The target is 50S ribosomal protein L21, with a sequence from metagenomes that may cover just one domain.

Target sequence: MRKRGARYRKHTVTLIKVTLARGRESTSETVRNNAYVGTVRVVERGVSGDQEVEKTVVILDPDEDIDRGDKIKIGDVTMPVRSITRPRFVGKSPNHLEVILD

Starting minibinder sequence: QNFPNMSPITILGYLFFYLEELKGVDEKLKMKFIAKLIIVVEEIMKNPDAKEKEKNLKKVFKEIMSTKDPKEIEKILLEFINQ

All structures and binding outcomes here are computed predictions, not measurements.

Q: Is p.Glu21Trp, in the binder's first helix, a predicted upgrade over the starting design?

A: No, it's a predicted downgrade. Neither glutamate nor tryptophan keeps a steady contact with the target here, so the contacts don't explain the loss. The starting design stays.

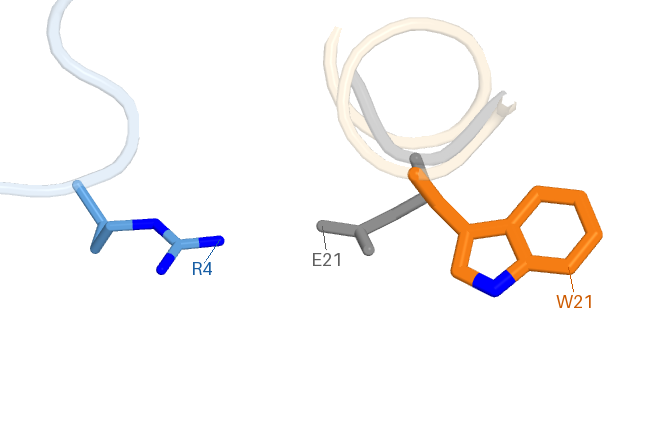
The p.Glu21Trp swap near target Arg4, with the old side chain in gray, the new one in orange and target residues in blue. Here and below, any dashes link polar atoms that lie close in one sampled model; the text goes by what most predictions agree on, which may be fewer bonds.

Q: Relative to the starting design, is the variant with p.Ile9Thr and p.Glu20Arg predicted to bind more tightly or more loosely?

A: Far more loosely, in the model. Binder Thr9 meets the same hydrophobic patch as isoleucine (target Val40, Val57 and Ile59), but is smaller and more polar. Binder Arg20 gives up glutamate's contact with target Tyr8 and salt bridge with Arg9, pairing with Asp61 instead. The pose shifts, and binder Phe16 loses target Arg9, Tyr36 and Ile59. Either swap could be responsible, and neither is kept.

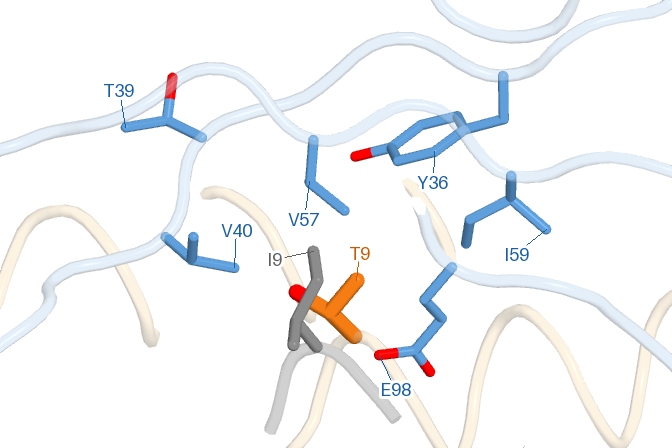
The p.Ile9Thr swap among target Tyr36, Val40, Val57 and Ile59.

Q: Are p.Thr10Ser and p.Glu20Asn together predicted to strengthen binding?

A: No, predicted binding gets weaker. Binder Ser10 preserves threonine's contact with target Pro87 and hydrogen bond to Glu98. Binder Asn20, shorter than glutamate and uncharged, loses the salt bridge with target Arg9 and only grazes Arg4, Gly5 and Tyr8. That makes position 20 the likelier cause, though the swaps are not tested separately. Both are dropped.

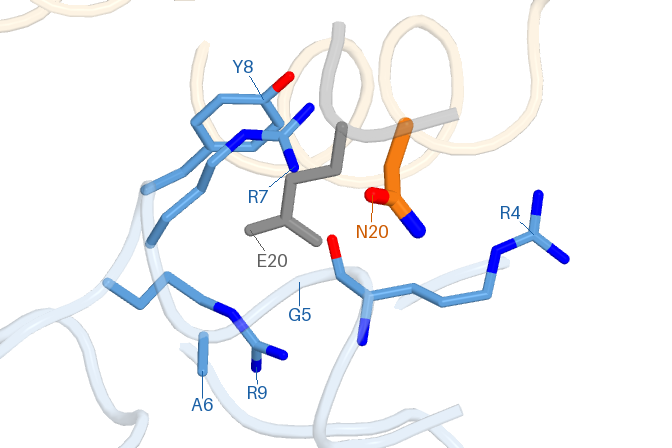
The p.Glu20Asn swap beside the target stretch from Arg4 to Arg9.

Q: Up, down, or flat: predicted binding after p.Phe17His and p.Lys46Trp?

A: Down. Binder Phe17 lies against target Arg9, Asp61 and His96, whereas histidine meets Arg4 and Asn95. In the second helix, binder Lys46 only brushes target Arg41, while tryptophan reaches Thr39 and Glu54. Binder Glu20 also trades target Tyr8 and Arg9 for hydrogen bonds to the backbone of Gly5 and Ala6. The loss can't be assigned to either swap, and the starting design stays.

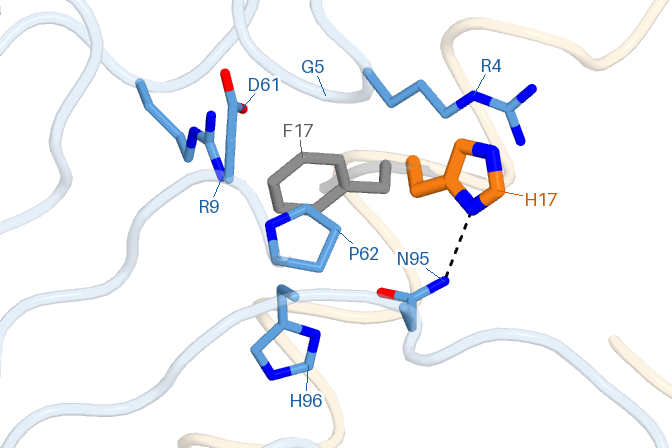
The p.Phe17His swap with target Arg4, Arg9, Asp61, Asn95 and His96.

Q: Is the combination of p.Pro4Glu and p.Tyr14Met a predicted upgrade?

A: Yes, it's a predicted upgrade. Binder Met14 retains tyrosine's contacts with target Phe89, Asn95 and His96 and adds Pro87 and Arg88, perhaps because a flexible nonpolar chain follows this loop better than a rigid ring. In the binder's opening loop, Glu4 loses proline's contact with target Phe89, and Met6 lets go of it too. Elsewhere, binder Leu19 reaches target Tyr8, and binder Glu21 forms a salt bridge with target Arg4. The credit belongs to the pair, and this variant becomes the best design so far.

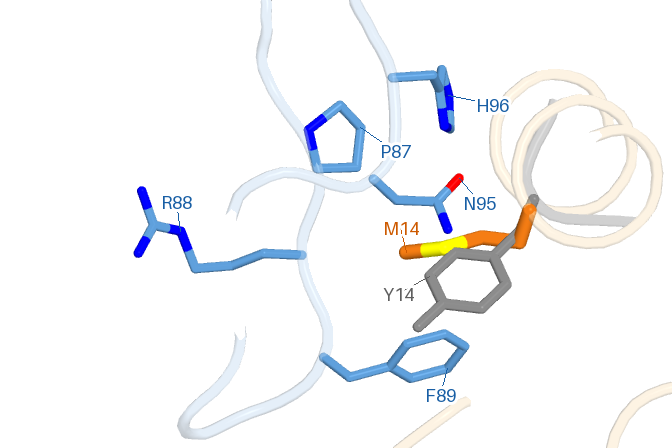
The p.Tyr14Met swap with target Pro87, Arg88, Phe89, Asn95 and His96.

Q: Relative to the best design so far, is the p.Phe16Ile variant a tighter or a looser binder in the model?

A: Looser, as modelled. In the first helix, binder Phe16 spans target Tyr8, Arg9, Tyr36 and Ile59, while isoleucine reaches only Tyr8 and Arg9. Binder Leu19 also loses target Tyr8. Being hydrophobic is apparently not enough without the ring's reach, so phenylalanine stays.

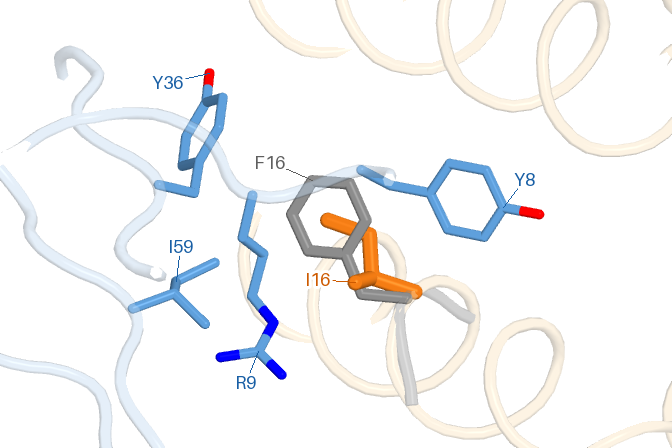
The p.Phe16Ile swap among target Tyr8, Arg9, Tyr36 and Ile59.

Q: Do p.Phe16Trp and p.Glu20Met together strengthen predicted binding?

A: No, it is predicted to weaken. Binder Trp16 keeps target Arg9 and Tyr36 and hydrogen bonds to the Gly5 backbone, but loses Tyr8 and Ile59. Binder Met20 touches only target Gly5, giving up Tyr8 and the Arg9 salt bridge. Binder Leu19 and Ile34 come off target Tyr8 as well. Uncovering that ring may be the cost, but neither swap is isolated, and both are dropped.

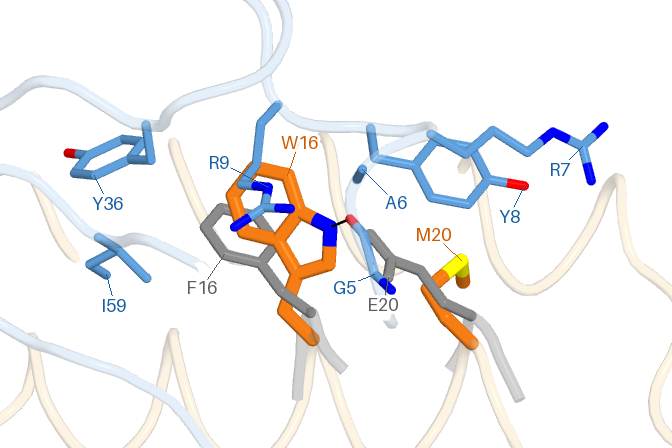
The p.Phe16Trp and p.Glu20Met swaps with target Gly5, Tyr8, Arg9, Tyr36 and Ile59.

Q: Up, down, or flat: modelled binding after p.Gly13Ala?

A: Down. Binder Gly13, in the first helix, skims target Ile59, Asn95 and His96. Alanine's methyl group rests against Ile59 and His96, but binder Met14 loses target Asn95 and binder Phe16 loses target Ile59. Even a small side chain seems to hold the helix away from the surface, so glycine stays.

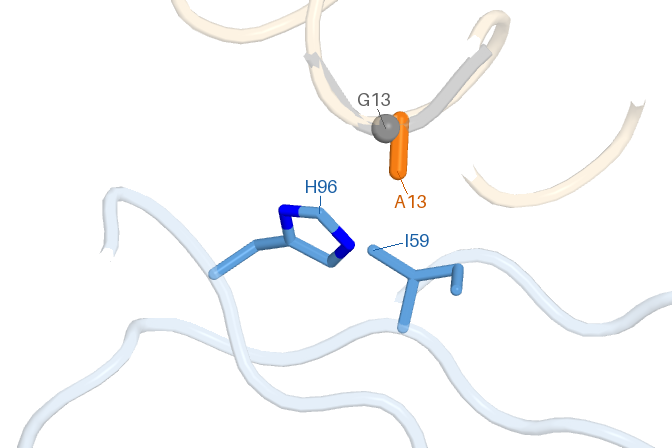
The p.Gly13Ala swap beside target Ile59 and His96.

Q: Is p.Met65Leu, in the binder's third helix, a predicted upgrade over the best design so far?

A: No, it's a predicted downgrade. Both side chains touch target Phe89. Branched leucine may seat that ring differently, since binder Gln1 loses it, and binder Phe16 slips off target Ile59. Other contacts form, however, so the cause is uncertain. Methionine stays.

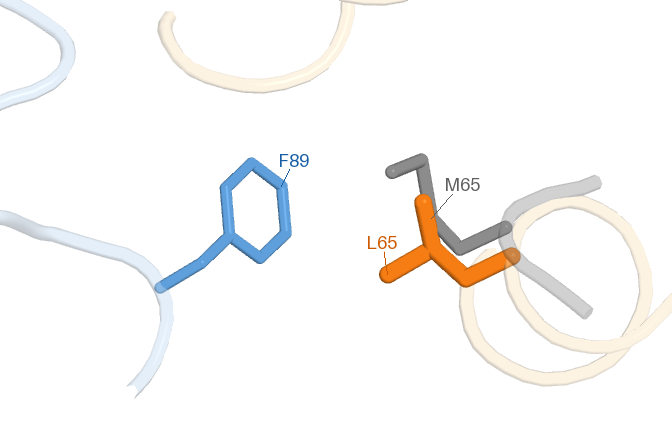
The p.Met65Leu swap next to target Phe89.

Q: Compared with the best design so far, is the p.Lys23Glu variant expected to bind more tightly or more loosely?

A: Neither; predicted affinity is about the same. Position 23 lies in the loop after the binder's first helix and makes no lasting target contact with either charge. Binder Leu19 loses target Tyr8, and binder Glu21 its salt bridge with target Arg4, at no evident cost. The swap is not carried forward.

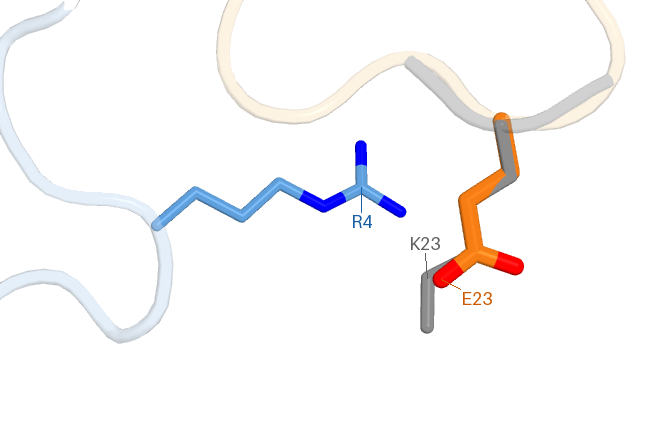
The p.Lys23Glu swap, shown with target Arg4.

Q: Does p.Met14Glu strengthen the binder's predicted hold on the target?

A: No, predicted binding gets much weaker. Binder Glu14 still touches target Phe89 and His96 and hydrogen bonds to Asn95, but loses methionine's contacts with Pro87 and Arg88. Binder Gln1, Phe61 and Met65 all release target Phe89. A charge is probably costly to bury in this largely nonpolar cluster, so methionine stays.

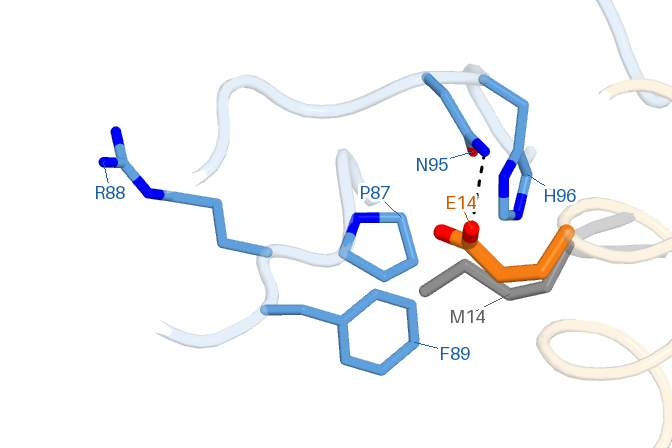
The p.Met14Glu swap with target Pro87, Arg88, Phe89, Asn95 and His96.

Q: Up, down, or flat: computed binding after p.Phe17Tyr and p.Lys23Tyr?

A: Flat. Binder Tyr17 leaves phenylalanine's partners, target Arg9, Asp61 and His96, for Arg4, Phe89 and Asn95, and hydrogen bonds to Arg4. Binder Tyr23, like lysine, has no stable contact. Meanwhile binder Gln1 and Phe3 lose target Phe89, so gains and losses may cancel. Neither swap is kept.

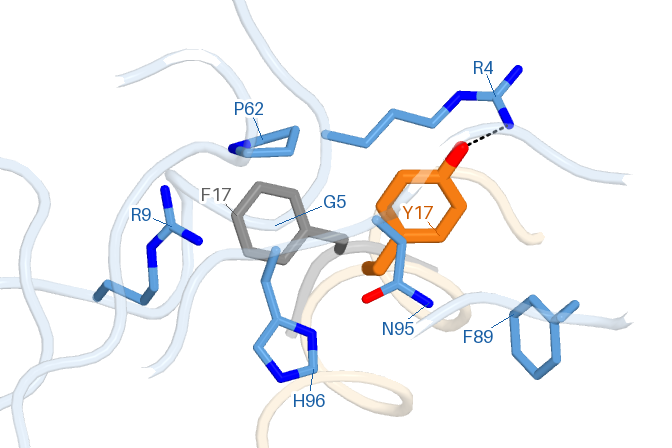
The p.Phe17Tyr swap with target Arg4, Arg9, Phe89, Asn95 and His96.

Q: Is p.Met45Glu, in the binder's second helix, an upgrade for predicted binding?

A: Yes, it's a predicted upgrade. Both side chains lie against target Val40. Methionine hydrogen bonds to target Arg41 through the binder's backbone, whereas glutamate bonds to Arg41's own backbone. A long side chain with a polar tip seems to suit this strand, even though binder Met14 loses target His96. This variant becomes the best design so far.

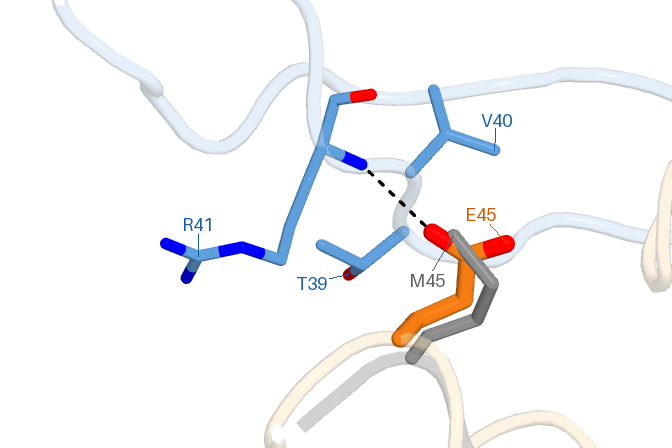
The p.Met45Glu swap beside target Thr39, Val40 and Arg41.

Q: Relative to the best design so far, is the p.Glu42Lys variant a tighter or a looser binder in the prediction?

A: Looser, as predicted. At this second-helix position, glutamate and lysine both merely brush target Tyr36, so the local contacts explain little. The charge reversal may disturb the fit indirectly, as binder Phe3 and Phe61 lose target Phe89 and binder Leu19 loses target Tyr8. Glutamate stays.

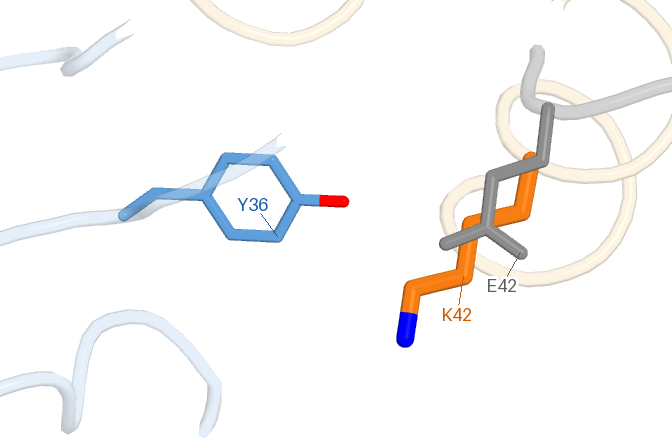
The p.Glu42Lys swap near target Tyr36.

Q: Is p.Gly13Ser predicted to strengthen binding?

A: No, predicted binding gets far weaker. The model finds no reliable placement for this variant, so its contacts can't be interpreted. Binder Gly13 sits close to target Ile59, Asn95 and His96, and together with the alanine result this suggests there is little room for any side chain. Glycine stays.

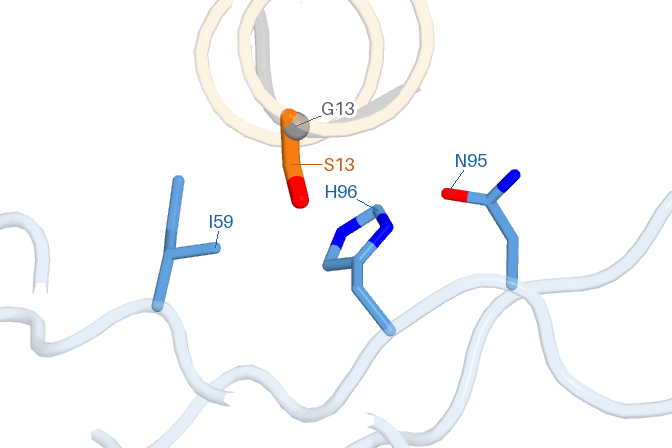
The p.Gly13Ser swap near target Ile59, Asn95 and His96, with the variant laid onto the earlier design's pose.

Q: Up, down, or flat: predicted binding after p.Phe17Val?

A: Up. Binder Val17 gives up the ring's contacts with target Arg9, Asp61, Pro62 and His96 and meets Arg4 and Asn95. Binder Thr10 gains a backbone hydrogen bond to target Glu98, while binder Leu12 and Phe16 reach target Ile59 and Gly5, respectively. Binder Glu20 loses its salt bridge with target Arg9, which is evidently dispensable here. Histidine and tyrosine also meet Arg4 and Asn95, in paired swaps that bring no gain, so valine's advantage may be a small size that lets the helix settle. This variant becomes the best design so far.

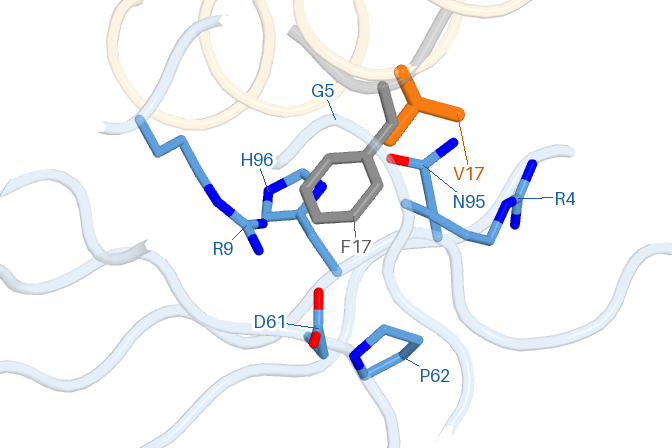
The p.Phe17Val swap with target Arg4, Arg9, Asp61, Pro62, Asn95 and His96.

Q: Is p.Glu42Asp a predicted upgrade over the best design so far?

A: No, it's a large predicted downgrade. In this design, binder Glu42 hydrogen bonds to target Tyr36. With aspartate the binder takes a different pose, in which Asp42 bonds to target Ser83 and touches Ile100. The shorter acid may fail to reach Tyr36, and it is also less suited to a helix. Glutamate stays.

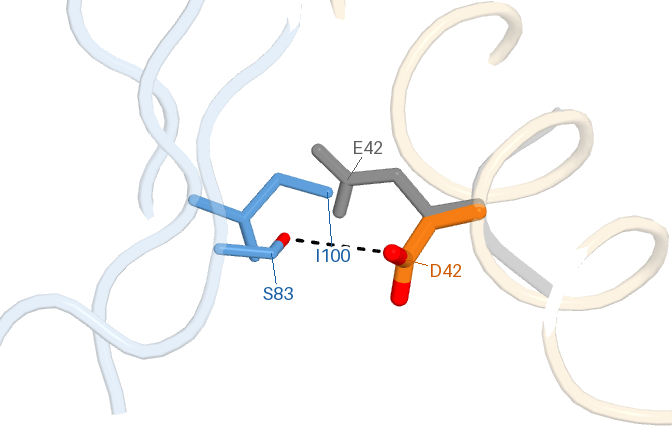
The p.Glu42Asp swap with target Ser83 and Ile100, the earlier binder laid onto the variant's pose.

Q: Relative to the best design so far, is the variant with p.Glu27Asp and p.Glu45Asp modelled as a tighter or a looser binder?

A: Much looser, in the model. Both swaps shorten acids in the second helix, and the pose changes. Binder Asp27 keeps the salt bridge with target Arg7 and adds a contact with Tyr8. Binder Asp45 loses glutamate's hold on target Thr39, Val40 and the Arg41 backbone. Lost reach at position 45 is the likelier cause, though it isn't isolated. Both swaps are dropped.

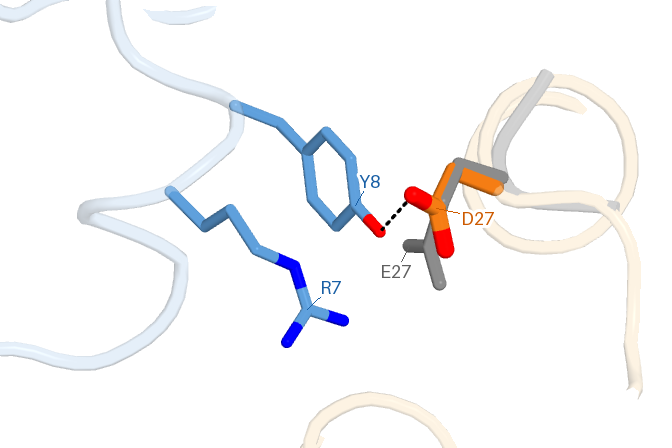
The p.Glu27Asp swap with target Arg7 and Tyr8, the earlier binder laid onto the variant's pose.

The best design overall carries p.Pro4Glu, p.Tyr14Met, p.Phe17Val and p.Met45Glu. It is predicted to bind far better than the starting design, with a confidently modelled interface.

Final sequence: QNFENMSPITILGMLFVYLEELKGVDEKLKMKFIAKLIIVVEEIEKNPDAKEKEKNLKKVFKEIMSTKDPKEIEKILLEFINQ

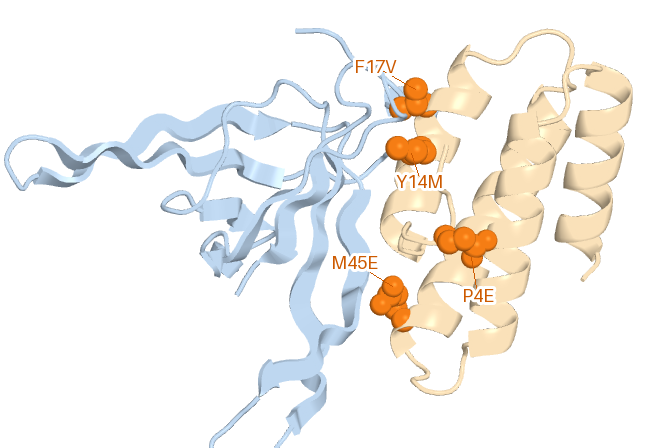
The final complex, with the target in pale blue, the binder in pale orange and side chains that differ from the start as orange spheres.

Against this target, the predictions favor a closely seated, largely nonpolar first helix. Binder Ile9 and Leu12 cover the target's Val40, Val57, Ile59 and Tyr36 surface, and binder Thr10 hydrogen bonds to target Glu98. The preferred residues are glycine at 13, flexible methionine at 14, phenylalanine at 16 and compact valine at 17. The target's aromatic rings stay covered: Phe89 by binder Gln1, Phe3, Met6, Met14, Phe61 and Met65, and Tyr8 by binder Phe16, Leu19, Met31 and Ile34.

Around this core, the predictions favor long acidic side chains. Binder Glu20 bonds to the target backbone from Gly5 to Arg7, binder Glu21 and Glu27 pair with target Arg4 and Arg7, and binder Glu42 and Glu45 bond to target Tyr36 and the Arg41 backbone. The evidence for positions 9, 10, 20 and 27 comes only from paired swaps.

The predictions disfavor adding a side chain at binder position 13, a negative charge at 14, isoleucine at 16, tryptophan at 21, leucine at 65, and shortening or reversing the acid at 42. Shortening the acid at 45 is also suspect, while changes at 23 appear to matter little.